Student: The target is a bacterial death-on-curing family protein: MSNIVFIPKDIILYSHDQLIQLYGGSSGIRDIKLLESALEQPKATFGGTYLHDTIFKMAATYGFHLCNNHPFIDGNKRISLVAMDIFLQRNGYEIVATEKETYKTIMQLSTGNLSKEQLTSWLLENTKSV

The starting minibinder is: MKPISDDLTEDEKKQILRVLRFFLNLPSFGAVDVNDNLLDEEEYKKYMKKIEEAKEEIKKYLQ

In silico complex, binder last:
Amino acid sequence: MSNIVFIPKDIILYSHDQLIQLYGGSSGIRDIKLLESALEQPKATFGGTYLHDTIFKMAATYGFHLCNNHPFIDGNKRISLVAMDIFLQRNGYEIVATEKETYKTIMQLSTGNLSKEQLTSWLLENTKSV
Amino acid sequence: MKPISDDLTEDEKKQILRVLRFFLNLPSFGAVDVNDNLLDEEEYKKYMKKIEEAKEEIKKYLQ
């Protein structure tokens, strides 16, 4: 796996702001360290290689930690899904799941009923190459 | 849409807006607010109108 295009923090902040404008809620970061941690997890290495060794594992890692670290005051669930799709599209894929399945999956994630590994499998089954 | 002050390039904004446009086609998220509280009928109608307007603004911007 080479030439991975990770998501800069500014893109996440812009996307979150747009989501709050659309869906309502309080803007702002609840915990900047939790946000930065979530954005660094997909980049984690061990022995000089990525710990998350596929694009889908990295995307799932963004979604899992953004959703569950709760770094924003509001909109953590929605930014989690947006971040996964942004990352996938920057790396040659896009999410193509139905509305109902997408909502079901993100709700399972937010309630602690979906593991990172299960999210990875869902992304693999619900994306296509662009 | 009204962006907050940012340093993003136009290409970065367009990529983000394409992703958001996909999301705006998922109206299940529109039946609840950001805290998953159900919207009443009047709030839902206002929300769906806002979403359709945002979709048209994004479409114009991406052209």

Where do they meet?

Tutor: The binder's first helix lies against a mostly helical surface that includes target Ile11, Tyr14, Leu22, Leu81 and Val82. Its second helix reaches target Glu99 and Tyr103, and its third meets target Tyr23. All structures and binding effects here are computed, not measured.

Student: Binder Val34, in a loop, touches target Tyr23, Gly24, Gly25 and Asp74. How does binding shift, if at all, with V34M?

Tutor: It isn't predicted to shift. Methionine keeps target Tyr23 and otherwise touches Ile20, Gly75 and Arg78, apparently an even trade. The parent, meaning the best design so far, stays.

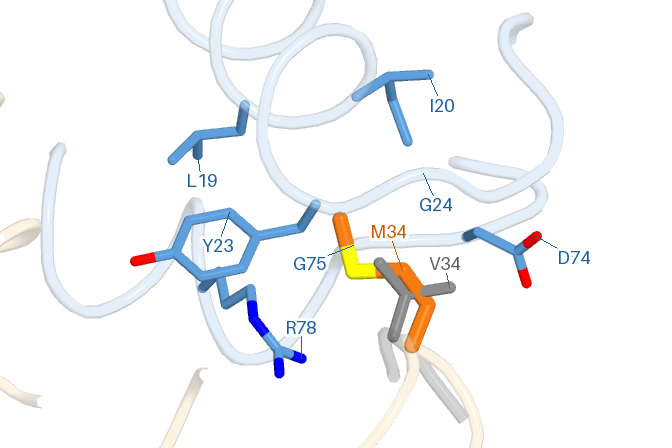
V34M near target Ile20, Tyr23 and Arg78, with the old side chain gray, the new one orange and target residues blue. Each close-up shows one of several predicted models, with close polar atoms joined by dashes; the text follows the consensus of the predictions, so the two can differ.

Student: Phe23, in the binder's first helix, rests on target Leu81 and Val82. Would F23M help or hurt?

Tutor: Neither, really, in the prediction. Methionine contacts target Tyr23, Arg78 and Leu81, with a backbone hydrogen bond to that tyrosine. Another nonpolar side chain seems able to stand in.

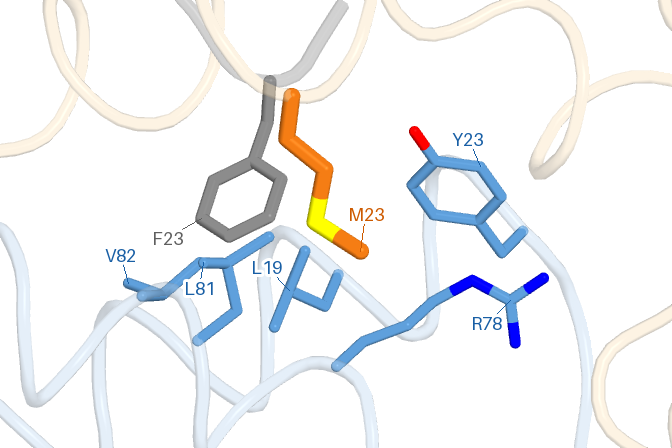
F23M among target Tyr23, Arg78, Leu81 and Val82.

Student: Binder loop residue Ile4 touches target Asp17. Is I4K better, worse or a tie?

Tutor: A predicted tie. Lysine lies against target Asp10 instead, exchanging one acidic neighbor for another without evident benefit.

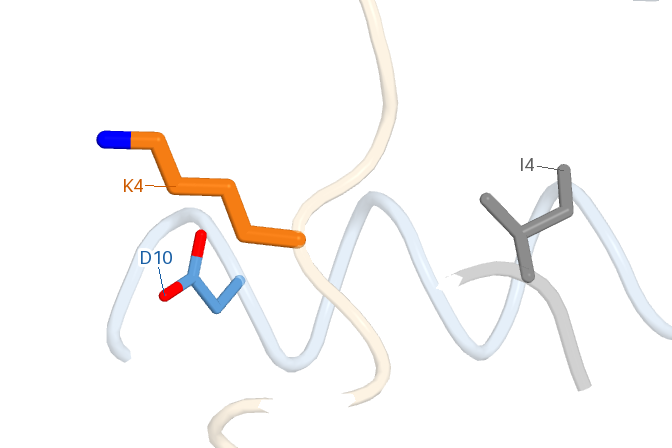
I4K near target Asp10, with the old binder overlaid on the new pose.

Student: Asp6, in the same binder loop, has no lasting target contact. Does D6K gain or lose affinity?

Tutor: Neither; computed affinity is conserved. Lysine finds no steady partner either, which may be why reversing the charge matters little.

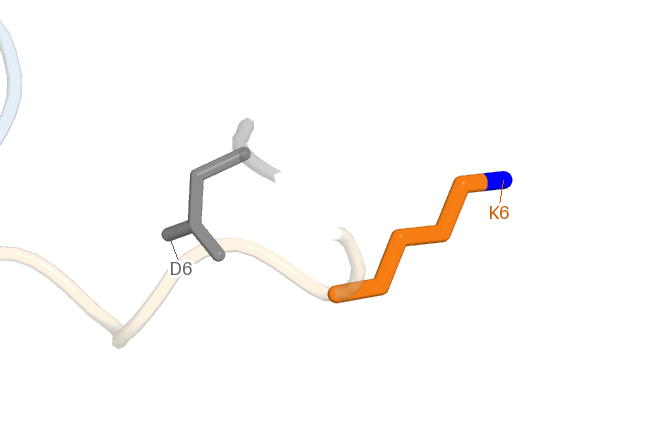
D6K, with the old binder overlaid on the new pose and no target residue close enough to draw.

Student: Phe29, in the binder's second helix, touches target Tyr23, Arg78, Leu81, Tyr103 and Ile106, with a backbone hydrogen bond to Arg78. What does F29L do?

Tutor: Nothing notable; predicted binding holds steady. Leucine keeps only that bond and the contact with target Leu81. The contacts don't explain why the loss is tolerated.

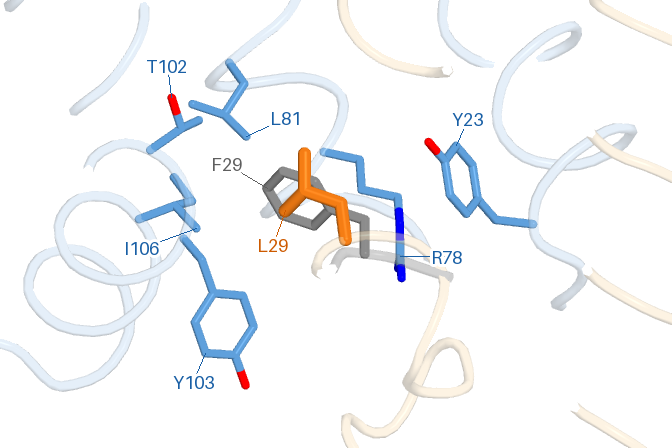
F29L among target Arg78, Leu81, Tyr103 and Ile106.

Student: Binder Lys2 sits in a loop without a steady target partner. Does binding shift with K2H?

Tutor: No shift is predicted. Histidine likewise makes no lasting contact, so the interface probably feels little difference.

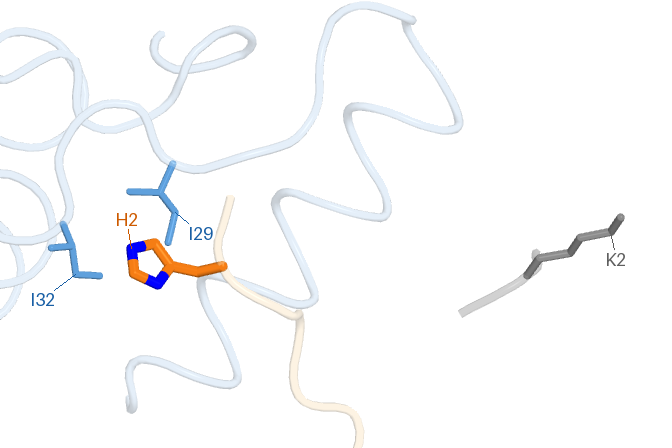
K2H near target Ile29 and Ile32, with the old binder overlaid on the new pose.

Student: Leu24, in the binder's first helix, leans on target Leu22. Would L24D help or hurt?

Tutor: It is predicted to hurt. No reliable pose emerges, so the new contacts are unknown. A plausible cause is the cost of stripping water from a charge beside a nonpolar partner.

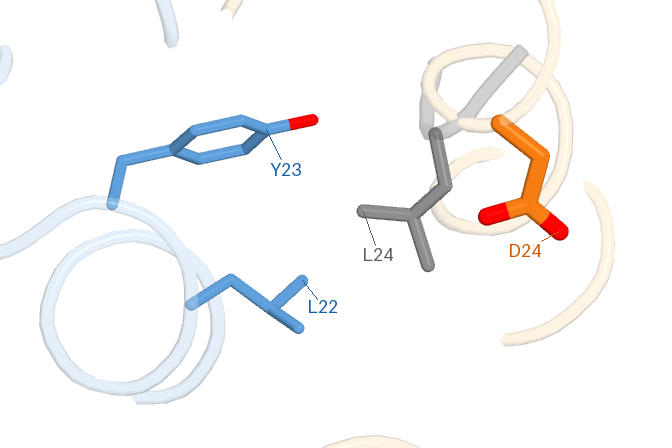
L24D beside target Leu22 and Tyr23.

Student: Tyr47, in the binder's third helix, lies against target Tyr23. How would you tag Y47R: better, worse or tie?

Tutor: Better, by a large predicted margin, and it becomes the parent. Arginine still lies against target Tyr23 and also hydrogen-bonds to its backbone. Binder Phe23 gains contacts with target Leu19, Tyr23 and Arg78. These gains may outweigh some lost packing elsewhere and the nearby positive charge of target Arg78.

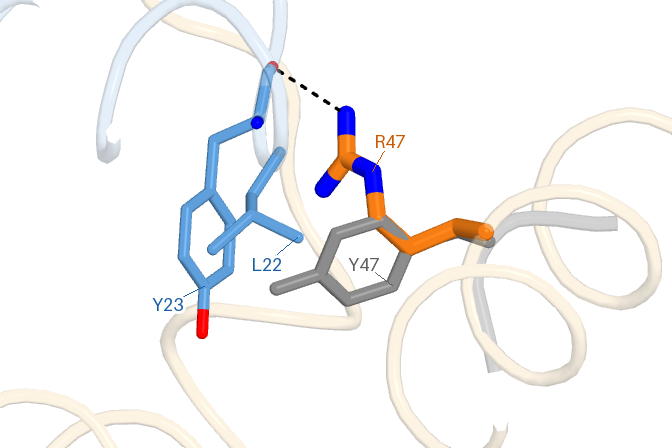
Y47R beside target Leu22 and Tyr23.

Student: In this parent, binder Leu24 touches target Leu22 and Tyr23. Does L24R gain or lose affinity?

Tutor: It loses a great deal of predicted affinity, and its placement is uncertain. With both charges faring badly, this position probably needs nonpolar packing.

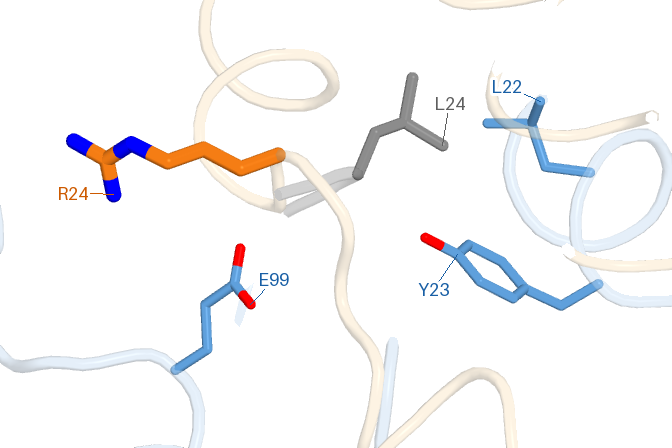
L24R with target Leu22, Tyr23 and Glu99.

Student: Binder Phe23 now nestles among target Leu19, Tyr23, Arg78, Leu81 and Val82. What does F23Y do?

Tutor: It greatly weakens predicted binding. Tyrosine hydrogen-bonds to target Asp85 but keeps only Leu81 of the former partners. The pocket seems to suit nonpolar groups, as with methionine earlier, and satisfying a hydroxyl may pull the ring out of place.

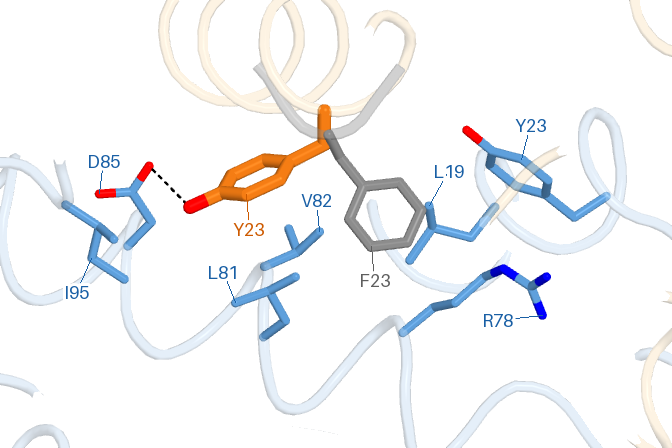
F23Y among target Leu19, Tyr23, Leu81, Val82 and Asp85.

Student: Ser28, in the binder's second helix, touches target Tyr103 and hydrogen-bonds to target Glu99 through both backbone and side chain. How does binding shift with S28P?

Tutor: It shifts sharply downward in the prediction, leaving no trustworthy pose. Proline has neither a hydroxyl nor a backbone amide hydrogen, so it likely forfeits both bonds.

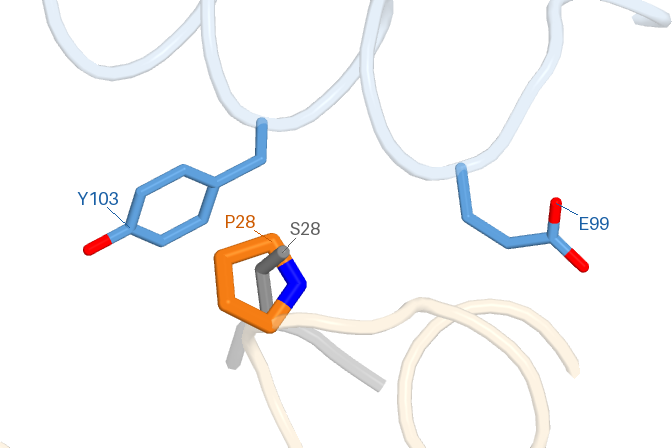
S28P beside target Glu99 and Tyr103.

Student: Asn25, in the binder's first helix, only grazes target Glu99. Would N25H help or hurt?

Tutor: Neither, as modelled. Histidine has no steady target contact, suggesting that this position contributes little.

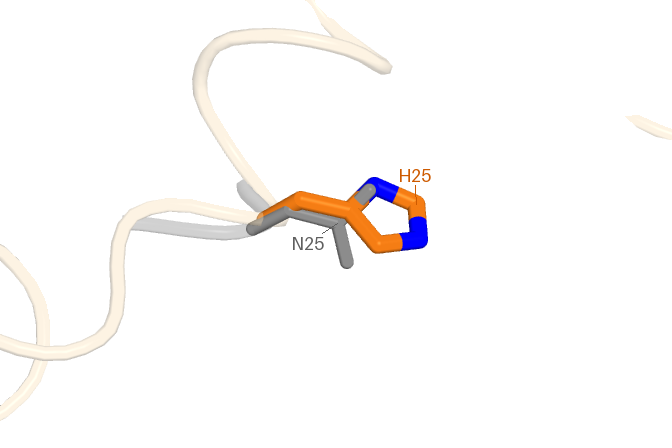
N25H, with no target residue close enough to draw.

Student: Binder loop residue Leu8 touches target Tyr14. Is L8F better, worse or a tie?

Tutor: Better in the prediction, so this mutation joins Y47R in the parent. Phenylalanine spans target Asp10, Ile11 and Tyr14, and its broader ring probably covers that helix face more fully. Binder Lys2 and Ala54 also pick up contacts.

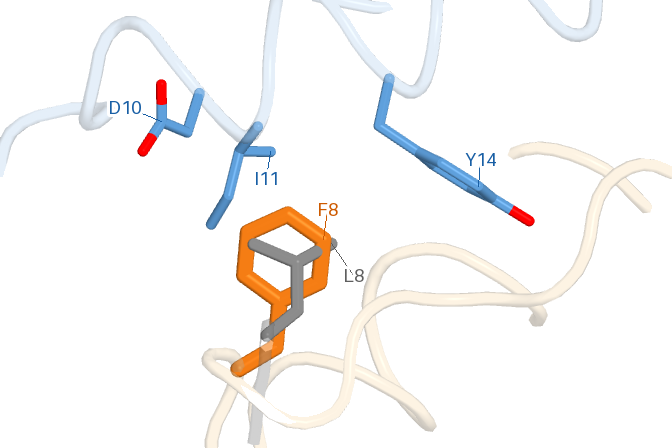
L8F against target Asp10, Ile11 and Tyr14.

Student: Val19, in the binder's first helix, touches target Val82, Asp85 and Ile86. Does V19A gain or lose affinity?

Tutor: It gains predicted affinity, and this step is carried forward. Alanine gives up target Val82 but keeps the other two. Binder Glu12 now reaches target Arg90, and binder Gln15 and Arg18 reach target Gln89, although binder Phe29 loses some contacts. A smaller side chain may let the helix settle closer.

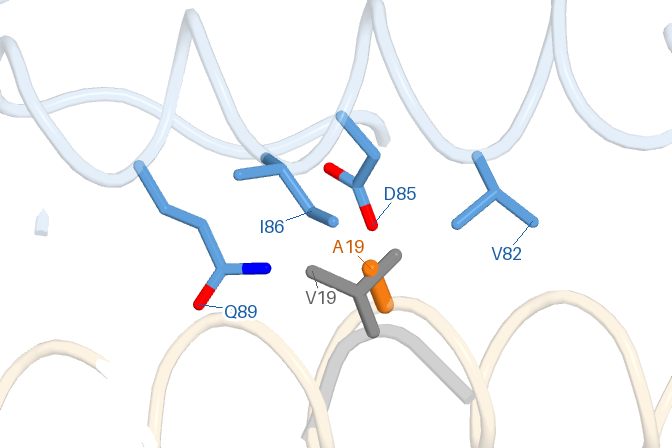
V19A near target Val82, Asp85, Ile86 and Gln89.

Student: Binder Pro3, in the opening loop, just brushes target Tyr14. What does P3T do?

Tutor: Nothing notable; computed binding holds steady. Threonine makes the same glancing contact, so proline's rigidity seems dispensable here.

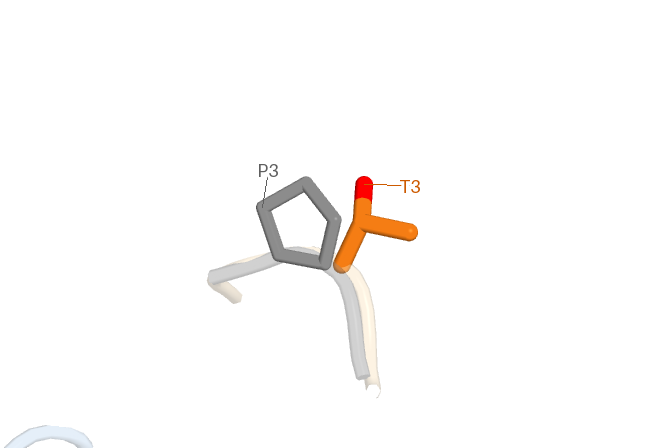
P3T, with no target residue near enough to show.

Student: Binder loop residue Leu26 rests on target Glu99 and Thr102. Does binding shift with L26Y?

Tutor: It is predicted to shift downward. Tyrosine keeps both partners, adds target Thr98 and hydrogen-bonds to the backbone of target Ala97. However, binder Phe22 loses target Thr102, and binder Phe29 rearranges its contacts. The larger ring may disturb its neighbors, though the contacts don't settle the cause.

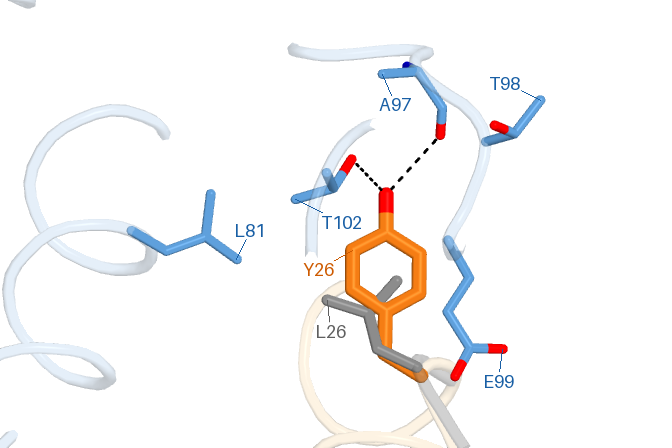
L26Y near target Ala97, Thr98, Glu99 and Thr102.

Student: Ile51, in the binder's third helix, touches target Tyr23. Would I51N help or hurt?

Tutor: Neither, by the prediction. Asparagine hydrogen-bonds to that tyrosine, perhaps making up for the lost packing. The parent keeps isoleucine.

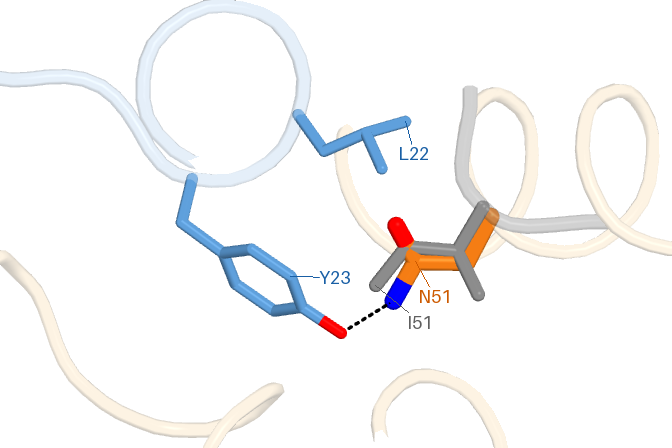
I51N beside target Leu22 and Tyr23.

Student: Binder Phe8 covers target Asp10, Ile11 and Tyr14. Better, worse or tie for F8Y?

Tutor: A computed tie, so phenylalanine stays. Tyrosine adds target Pro8 and a hydrogen bond to target Asp10 but leaves Tyr14, and these changes may cancel.

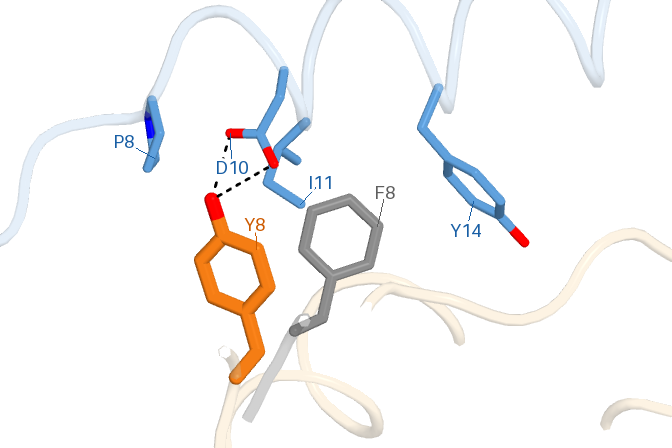
F8Y with target Pro8, Asp10, Ile11 and Tyr14.

Student: Which design comes out best overall?

Tutor: The one carrying L8F, V19A and Y47R, predicted to bind far better than the start: MKPISDDFTEDEKKQILRALRFFLNLPSFGAVDVNDNLLDEEEYKKRMKKIEEAKEEIKKYLQ

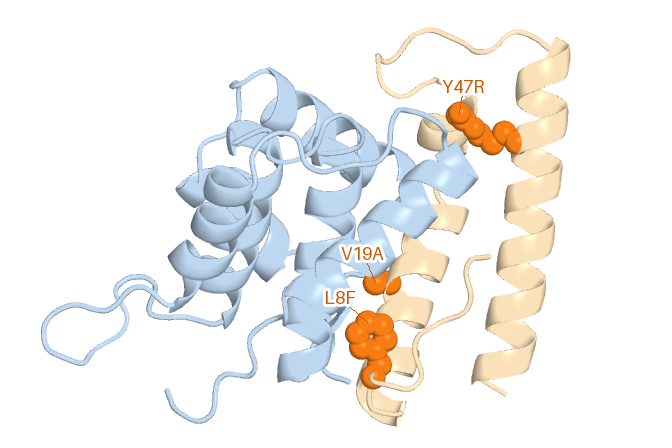
The final complex, with the target pale blue, the binder pale orange and the side chains from L8F, V19A and Y47R as orange spheres.

Student: What does this target want from a binder?

Tutor: The predictions favor a nonpolar center, with binder Phe23 in the pocket around target Leu19, Leu81 and Val82, and binder Leu24 beside target Tyr23. Around it, they favor an aromatic ring at binder position 8, a small alanine at 19, an arginine at 47 that reaches the backbone of target Tyr23, and a serine at 28 that hydrogen-bonds to target Glu99. Binder positions 2, 3, 4, 6, 25, 29, 34 and 51 tolerate the mutations tried.

They argue against either charge at binder position 24, proline at 28, and tyrosine at 23 or 26. Both tyrosines add a hydrogen bond yet weaken predicted binding, so weigh each new bond against the packing it may displace.